Scientist: The target is a DUF6894 family protein from Lichenihabitans psoromatis.

Target sequence: MPLYFFDVHDGKIVPDEVGTELADLDAARDFACHMVLRMTASMSLRRDGVQIRVNVRDAGGARVMTGTLMFLIEKTE

Starting minibinder: DNEFGDLLQQILEAMLDGDRDKLKELIKELRKFIKEEFGDDENWTVTIMFQMRIKKDDDDGWVTIWFSFRFRPNDDDEEEIEIEIEIEER

This is the structural model for those sequences.
């Protein structure tokens, strides 16, 4: 099974040095989405917003996927 | 504080499932939450953006899935809730 690496950026860069064996790119997409969902559930509301990014690399080091969540609150007027 | 995180997680799940009715429900709940946290005397714009760029299986093109929401917490008019979902391919 192909090996995929999931680097996390949530204000701090956490490279994935271990990797996860997944069947294909669709499985890697689902895995990345669940990572973002899990990280989101533990977040607190802040007036300056929230950003999460996950970069997915294959075994060859090529980036095959990027997921980004951004939540912004802007006071108008 | 788990209420905001849980709500945002549910919103993202509804987006990924394409469940627009659930999404509308959750955005109403988010509006109430924001009013309670920051007060209802102010006008704010809340934007949620989720983007996923994916390499295609058969070539080196990209598929981008993104959506955004814009609403004001002090406005009960559902017509101002805009949901945009875009799939881009090469």
């Amino acid at each position: 099974m192909p090996l995929y690496f999931f680097d996390v950026h949530d204000g701090k860069i956490v490279p994935d040095e271990v990797g996860t064996e997944l069947a294909d790119l669709d499985a890697a997409r689902d895995f990345a989405c669940h990572m973002v969902l899990r990280m989101t559930a533990s977040m607190s509301l802040r007036r300056d917003g929230v950003q999460i990014r996950v970069n997915v690399r294959d075994a060859g080091g090529a980036r095959v996927m990027t997921g980004t969540l951004m939540f912004l609150i802007e006071k108008t007027e | 504080d788990n209420e905001f995180g849980d709500l945002l997680q549910q919103i993202l799940e509804a987006m990924l499932d394409g469940d627009r009715d659930k999404l509308k429900e959750l955005i109403k709940e988010l509006r109430k939450f924001i009013k309670e946290e920051f007060g209802d005397d102010e006008n704010w714009t809340v934007t949620i953006m989720f983007q996923m760029r994916i390499k295609k299986d058969d070539d080196d093109g990209w598929v981008t899935i993104w959506f955004s929401f814009r609403f004001r917490p002090n406005d009960d008019d559902e017509e101002e809730i805009e949901i945009e979902i875009e799939i881009e391919e090469r």

Every structure and binding outcome here is computed, not measured.

What happens with binder Gln9 to Leu, Phe38 to Asp and Ile48 to Val?

Colleague: That design ranks lower than the start, which remains our reference. In the binder's first helix, Leu9 keeps target Leu37 but trades Ala41 for His34. In the second, Asp38 forms a salt bridge with target Arg47 but gives up the phenylalanine's nonpolar contacts with Leu45 and Ile73. Val48, on the first strand, still meets target Phe71. Reduced hydrophobic coverage may outweigh the new charge pair.

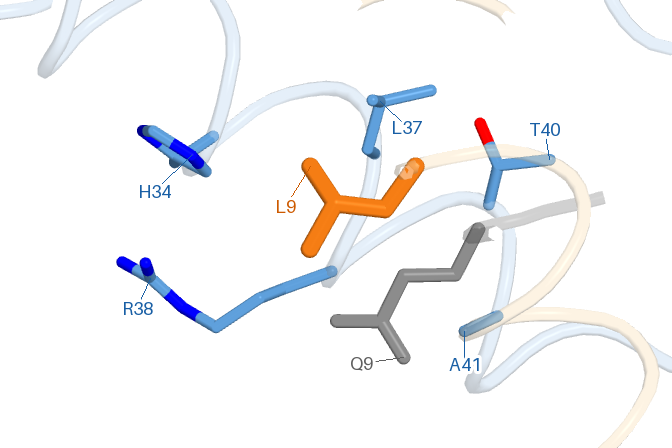
Binder Gln9 (gray) to Leu (orange), with target His34, Leu37 and Ala41 among the residues in blue. These views use one predicted model apiece and draw its polar contacts as dashes; a bond that most other predictions lack is treated as absent in the text.

Scientist: What about Thr47 to Ile and Phe50 to Glu, on the binder's first strand?

Colleague: It is predicted to bind worse, and no reliable binding arrangement emerges. In the reference, Thr47 pairs its backbone with target Leu72, while Phe50 rests against target Thr68 and Leu69. Putting a charge beside that leucine is plausibly costly, though the two changes aren't separated.

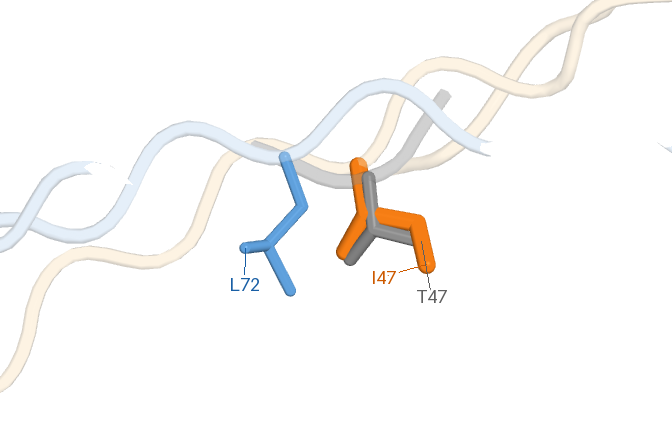
Binder Thr47 to Ile, beside target Leu72.

Scientist: And Asp1 to Thr with Thr47 to Lys?

Colleague: The ranking hardly moves, so the reference stays. Binder residue 1 makes no lasting target contact either way. Lys47 keeps the backbone hydrogen bond to target Leu72, which needs no particular side-chain group.

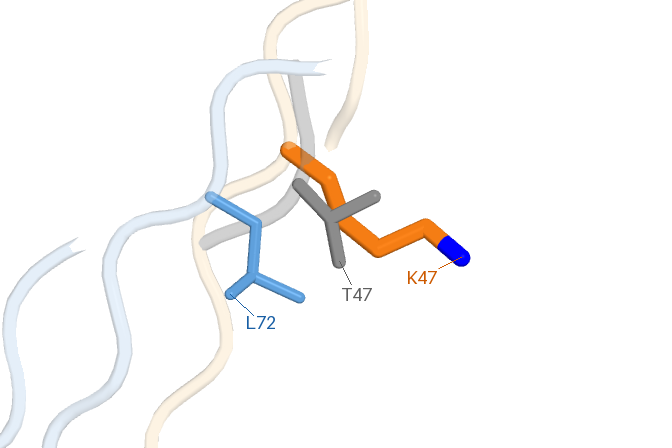
Binder Thr47 to Lys, beside target Leu72.

Scientist: How do Gln9 to Ser and Gln51 to Arg fare?

Colleague: The modelled interface improves, and this becomes the reference. Gln9 lay against target Leu37 and Ala41; serine hydrogen-bonds to the Leu37 backbone and nestles against Thr40 and Ala41. A small polar group may suit this close approach between helices. Binder Arg51 retains the strand's backbone bond to target Thr68, and either change could contribute.

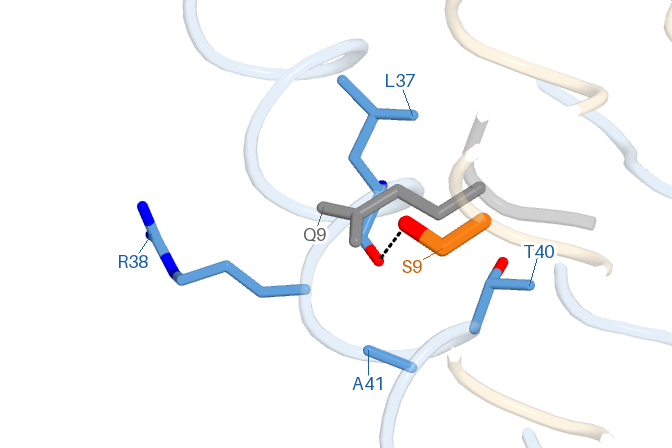
Binder Gln9 to Ser, with target Leu37, Thr40 and Ala41.

Scientist: What comes of Trp44 to His and Met52 to Tyr?

Colleague: This is expected to be a much weaker binder. At the start of the binder's strand, His44 keeps target Ile73 and Lys75 but loses Glu74. Farther along, Met52 fitted against target Met65 and Gly67, whereas tyrosine only grazes Arg29, Thr66 and Gly67. A rigid ring may fit poorly where flexible methionine sat.

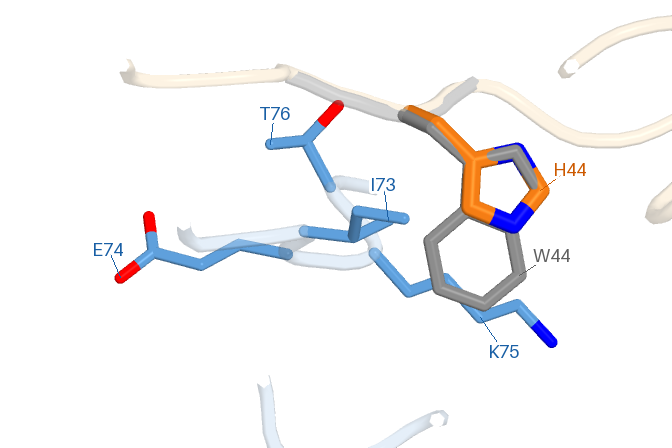
Binder Trp44 to His, with target Ile73, Glu74 and Lys75.

Scientist: And Leu12 to Glu with Ile48 to Val?

Colleague: It ranks far lower, with no dependable placement on the target. Leu12, in the binder's first helix, had touched target Val36, Leu37 and Leu69, and Ile48 had met target Phe71. Burying a carboxylate in that greasy patch is a likely penalty, although shortening residue 48 may also matter.

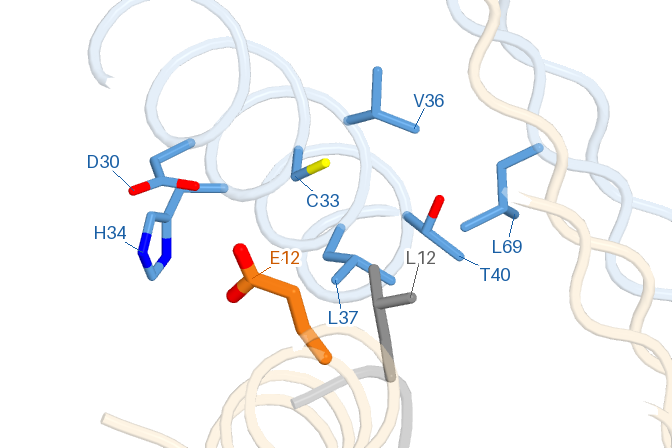
Binder Leu12 to Glu, near target Val36, Leu37 and Leu69.

Scientist: What about Asn2 to Lys, Glu13 to Asp and Glu42 to Asp?

Colleague: Together they are predicted to destabilize the complex. Asn2 hydrogen-bonded to the target backbone at Ala41, Ser42 and Met43; lysine merely brushes Ala41. In the binder's loop, the shorter Asp42 loses the salt bridge to target Lys75, while residue 13 remains marginal beside target Leu37. The lost polar contacts may contribute.

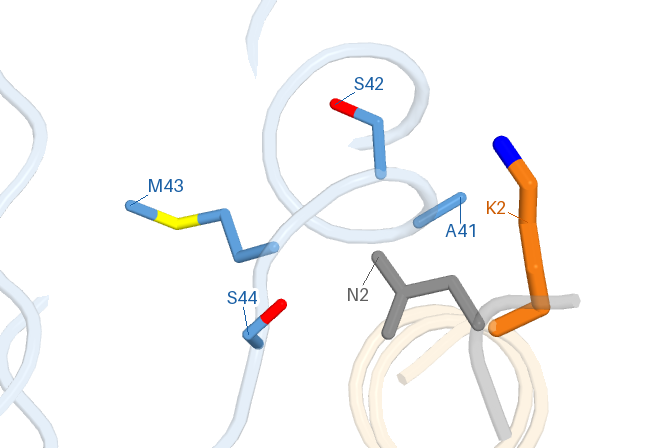
Binder Asn2 to Lys, with target Ala41, Ser42 and Met43.

Scientist: How about Leu8 to Met and Trp44 to Arg?

Colleague: Predicted binding is about the same, and neither is kept. Met8 holds target Phe71 but loses Thr40. Arg44 retains target Ile73, loses Glu74 and Lys75, and approaches the like-charged Arg47. Binder Leu30 gains contact with target Phe71, perhaps compensating. Tryptophan thus seems dispensable, which casts more suspicion on Tyr52 earlier.

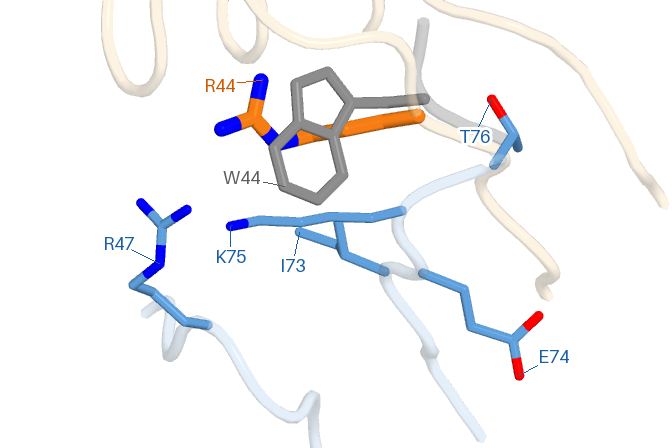
Binder Trp44 to Arg, with target Arg47, Ile73 and Lys75.

Scientist: What does Glu42 to Tyr do alone?

Colleague: It ranks level with the reference, which stays. The salt bridge to target Lys75 gives way to a ring lying against that lysine, apparently an even trade.

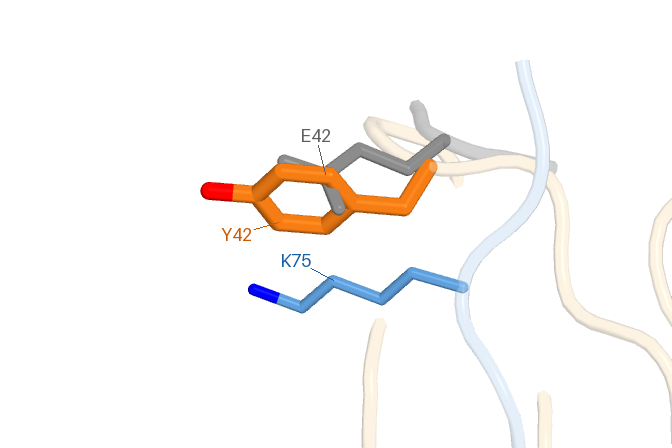
Binder Glu42 to Tyr, beside target Lys75.

Scientist: And Glu42 to Tyr with Trp44 to Phe and Ile48 to Phe?

Colleague: This design is predicted to bind better, and all three carry forward. Tyr42 leans on target Lys75, and Phe44 keeps target Ile73 and Lys75 without Glu74. Phe48 reaches target Leu69 as well as Phe71, while binder Leu12 loses its Leu69 contact. Broader coverage of the target's hydrophobic strand is a plausible explanation, but Phe48 isn't tested alone.

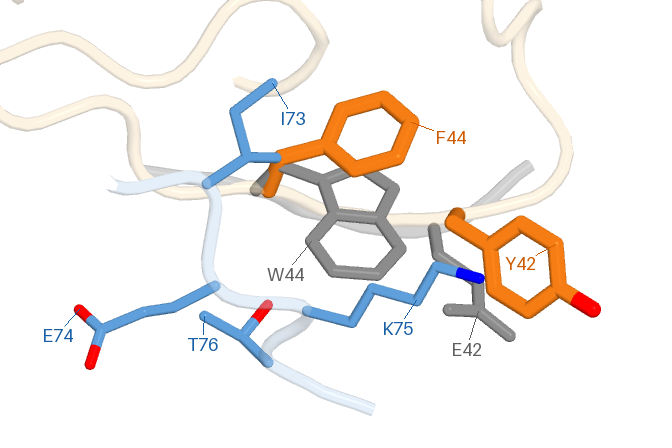
Binder Trp44 to Phe and Glu42 to Tyr, with target Ile73, Glu74 and Lys75.

Scientist: What follows from Phe4 to Met and Glu13 to Arg, in the first helix?

Colleague: The modelled interface is neither better nor worse, so the reference holds. Met4 keeps target Leu45 and Phe71 but drops Met43 and Ser44, and binder Asn2 loses its bonds to the target backbone. Arg13 makes fuller contact with target Leu37, possibly offsetting those losses.

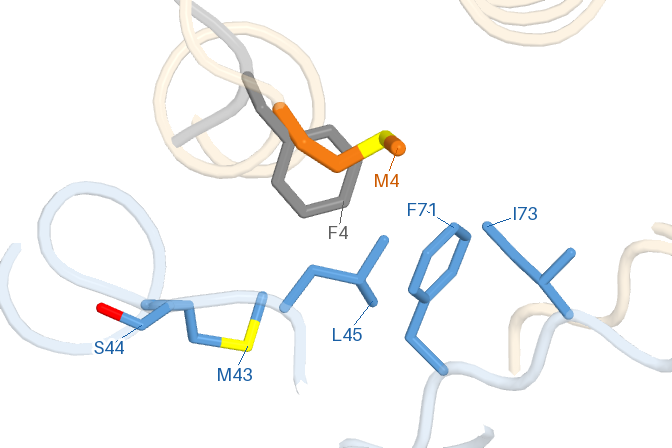
Binder Phe4 to Met, with target Met43, Ser44, Leu45 and Phe71.

Scientist: And Leu12 to Gln with Phe50 to His?

Colleague: Much weaker binding is expected, and the binder can't be placed with confidence. Leu12 had covered target Leu37, and Phe50 target Leu69. Both replacements are more polar, suggesting that this patch needs hydrophobic partners.

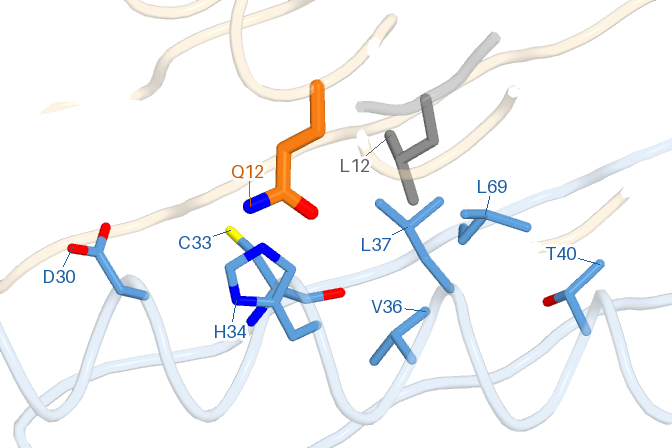
Binder Leu12 to Gln, near target Cys33, Leu37 and Leu69.

Scientist: How do Glu13 to Phe, Ile34 to Ala and Thr47 to Asp fare?

Colleague: The design ranks far lower, without a trustworthy bound structure. Previously Glu13 skimmed target Leu37, Ile34 in the second helix met target Leu45, and Thr47 paired with target Leu72. Alanine removes nonpolar bulk and aspartate generally suits strands poorly, but the cause remains unresolved.

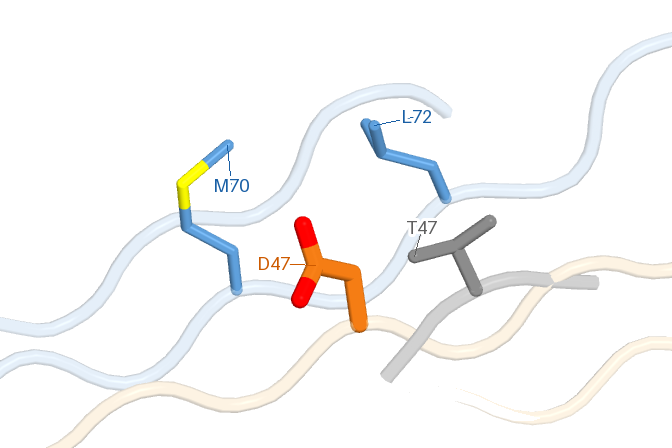
Binder Thr47 to Asp, laid onto the earlier design's pose, with target Met70 and Leu72.

Scientist: What about Asn2 to Phe, Leu12 to Trp and Val46 to Leu?

Colleague: The modelled interface deteriorates sharply. Phe2 loses the hydrogen bonds to target Ala41 and Met43, while Leu46 still meets target Phe71. Trp12 adds target Cys33 to Leu37, yet the binder's helix loses other contacts: Phe4 with target Met43, Leu8 with Phe71, and Ser9 with the Leu37 backbone. The bulky indole may unseat that helix.

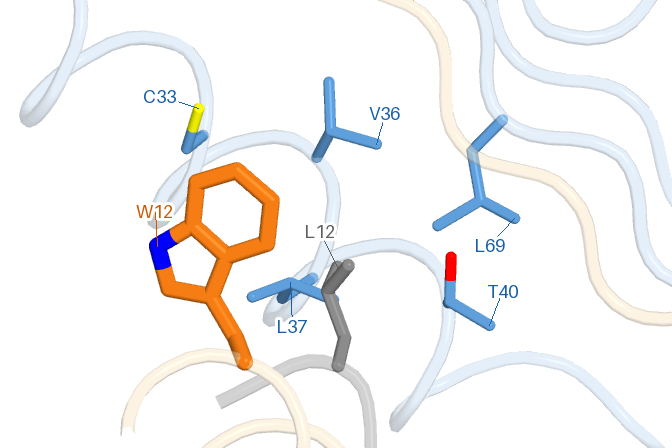
Binder Leu12 to Trp, with target Cys33, Leu37 and Thr40.

Scientist: And Asp6 to Ala with Met52 to Lys?

Colleague: The pair is predicted to bind worse. Residue 6 scarcely reaches target Ala41 either way. Met52 sat against target Arg29, Cys33 and Met65, but lysine only grazes Asp26, Val64 and Met65. The binder shifts, its Asn43 and Thr45 losing backbone pairing as its Asp41 gains bonds to target Thr76. A positive charge probably suits this partly nonpolar site beside an arginine poorly.

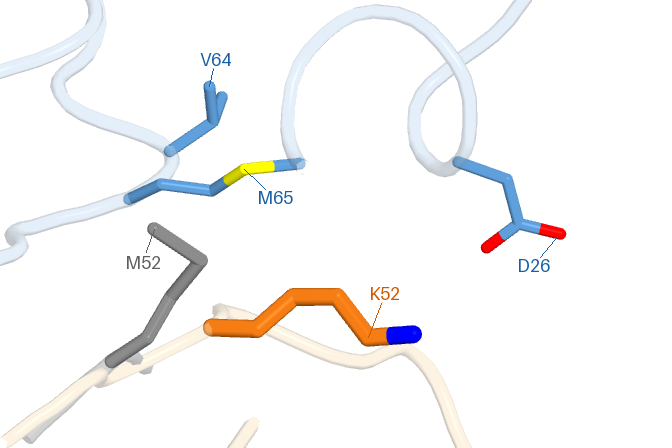
Binder Met52 to Lys, with the old binder laid onto the new pose, near target Asp26, Val64 and Met65.

Scientist: What does Phe38 to Leu do?

Colleague: It is predicted to stabilize the complex, giving a new reference. Phenylalanine contacted target Leu45 and Ile73, whereas leucine just brushes Ile73. Binder Glu13 settles against target Leu37, but the contacts don't clearly explain the gain.

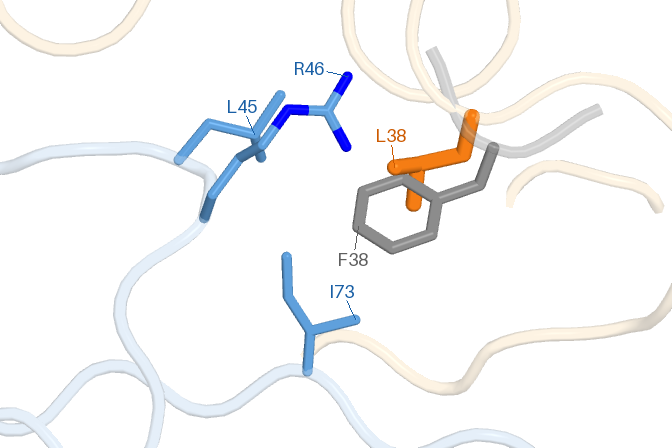
Binder Phe38 to Leu, with target Leu45, Arg46 and Ile73.

Scientist: And Asp6 to Gln, Asn43 to Lys and Arg53 to Lys?

Colleague: That ranks lower. Gln6 stays marginal at target Ala41, Lys43 keeps the loop's backbone bonds to target Thr76 and adds contact with Glu77, and Lys53 still pairs with target Thr66. These contacts leave the decline unexplained.

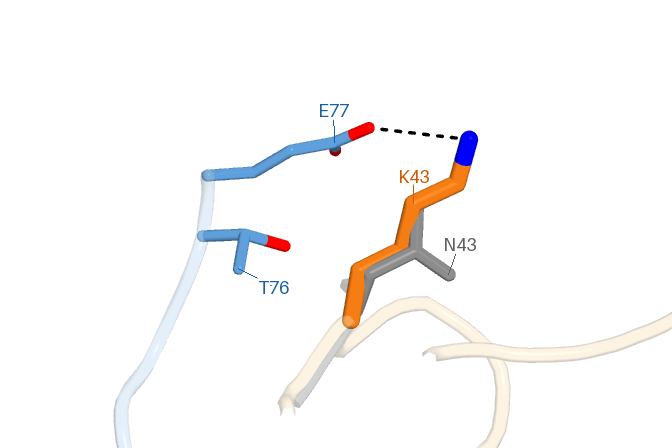
Binder Asn43 to Lys, with target Thr76 and Glu77.

Scientist: Which design is best overall?

Colleague: The one combining Gln9 to Ser, Phe38 to Leu, Glu42 to Tyr, Trp44 to Phe, Ile48 to Phe and Gln51 to Arg. It ranks far above the start, with a confidently predicted interface.

Final sequence: DNEFGDLLSQILEAMLDGDRDKLKELIKELRKFIKEELGDDYNFTVTFMFRMRIKKDDDDGWVTIWFSFRFRPNDDDEEEIEIEIEIEER

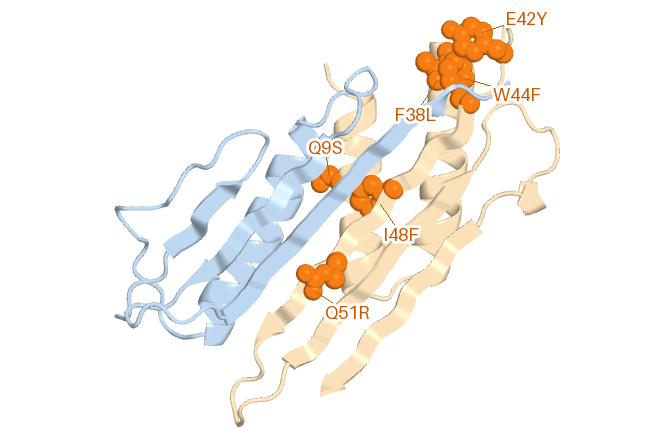
The final complex, with the target pale blue, the binder pale orange and side chains that differ from the start as orange spheres.

Scientist: So what does this target want from a binder?

Colleague: The predictions favor a binder strand whose backbone, at alternate residues from 43 to 55, pairs with the target from Thr76 back to Val64. Between those residues, they favor nonpolar side chains: Phe44 against target Ile73 and Lys75; Val46, Phe48 and Phe50 over target Phe71 and Leu69; and flexible Met52, with Ile54, beside target Met65.

On the binder's first helix, they favor hydrophobic Phe4 and Leu8 near target Met43 and Phe71, with small, polar Ser9 and medium-sized Leu12 at target Leu37. Binder Asn2 adds hydrogen bonds to the target backbone. Leucine over phenylalanine at binder position 38 is the only gain traced to a single change, and position 42 accepts glutamate or tyrosine.

The warnings come from combined changes, so they are less certain. The predictions disfavor polar or charged residues at binder positions 12 and 50, tryptophan at 12, and lysine or tyrosine at 52. They favor preserving the paired backbone and its snug hydrophobic surroundings over adding a contact at their expense.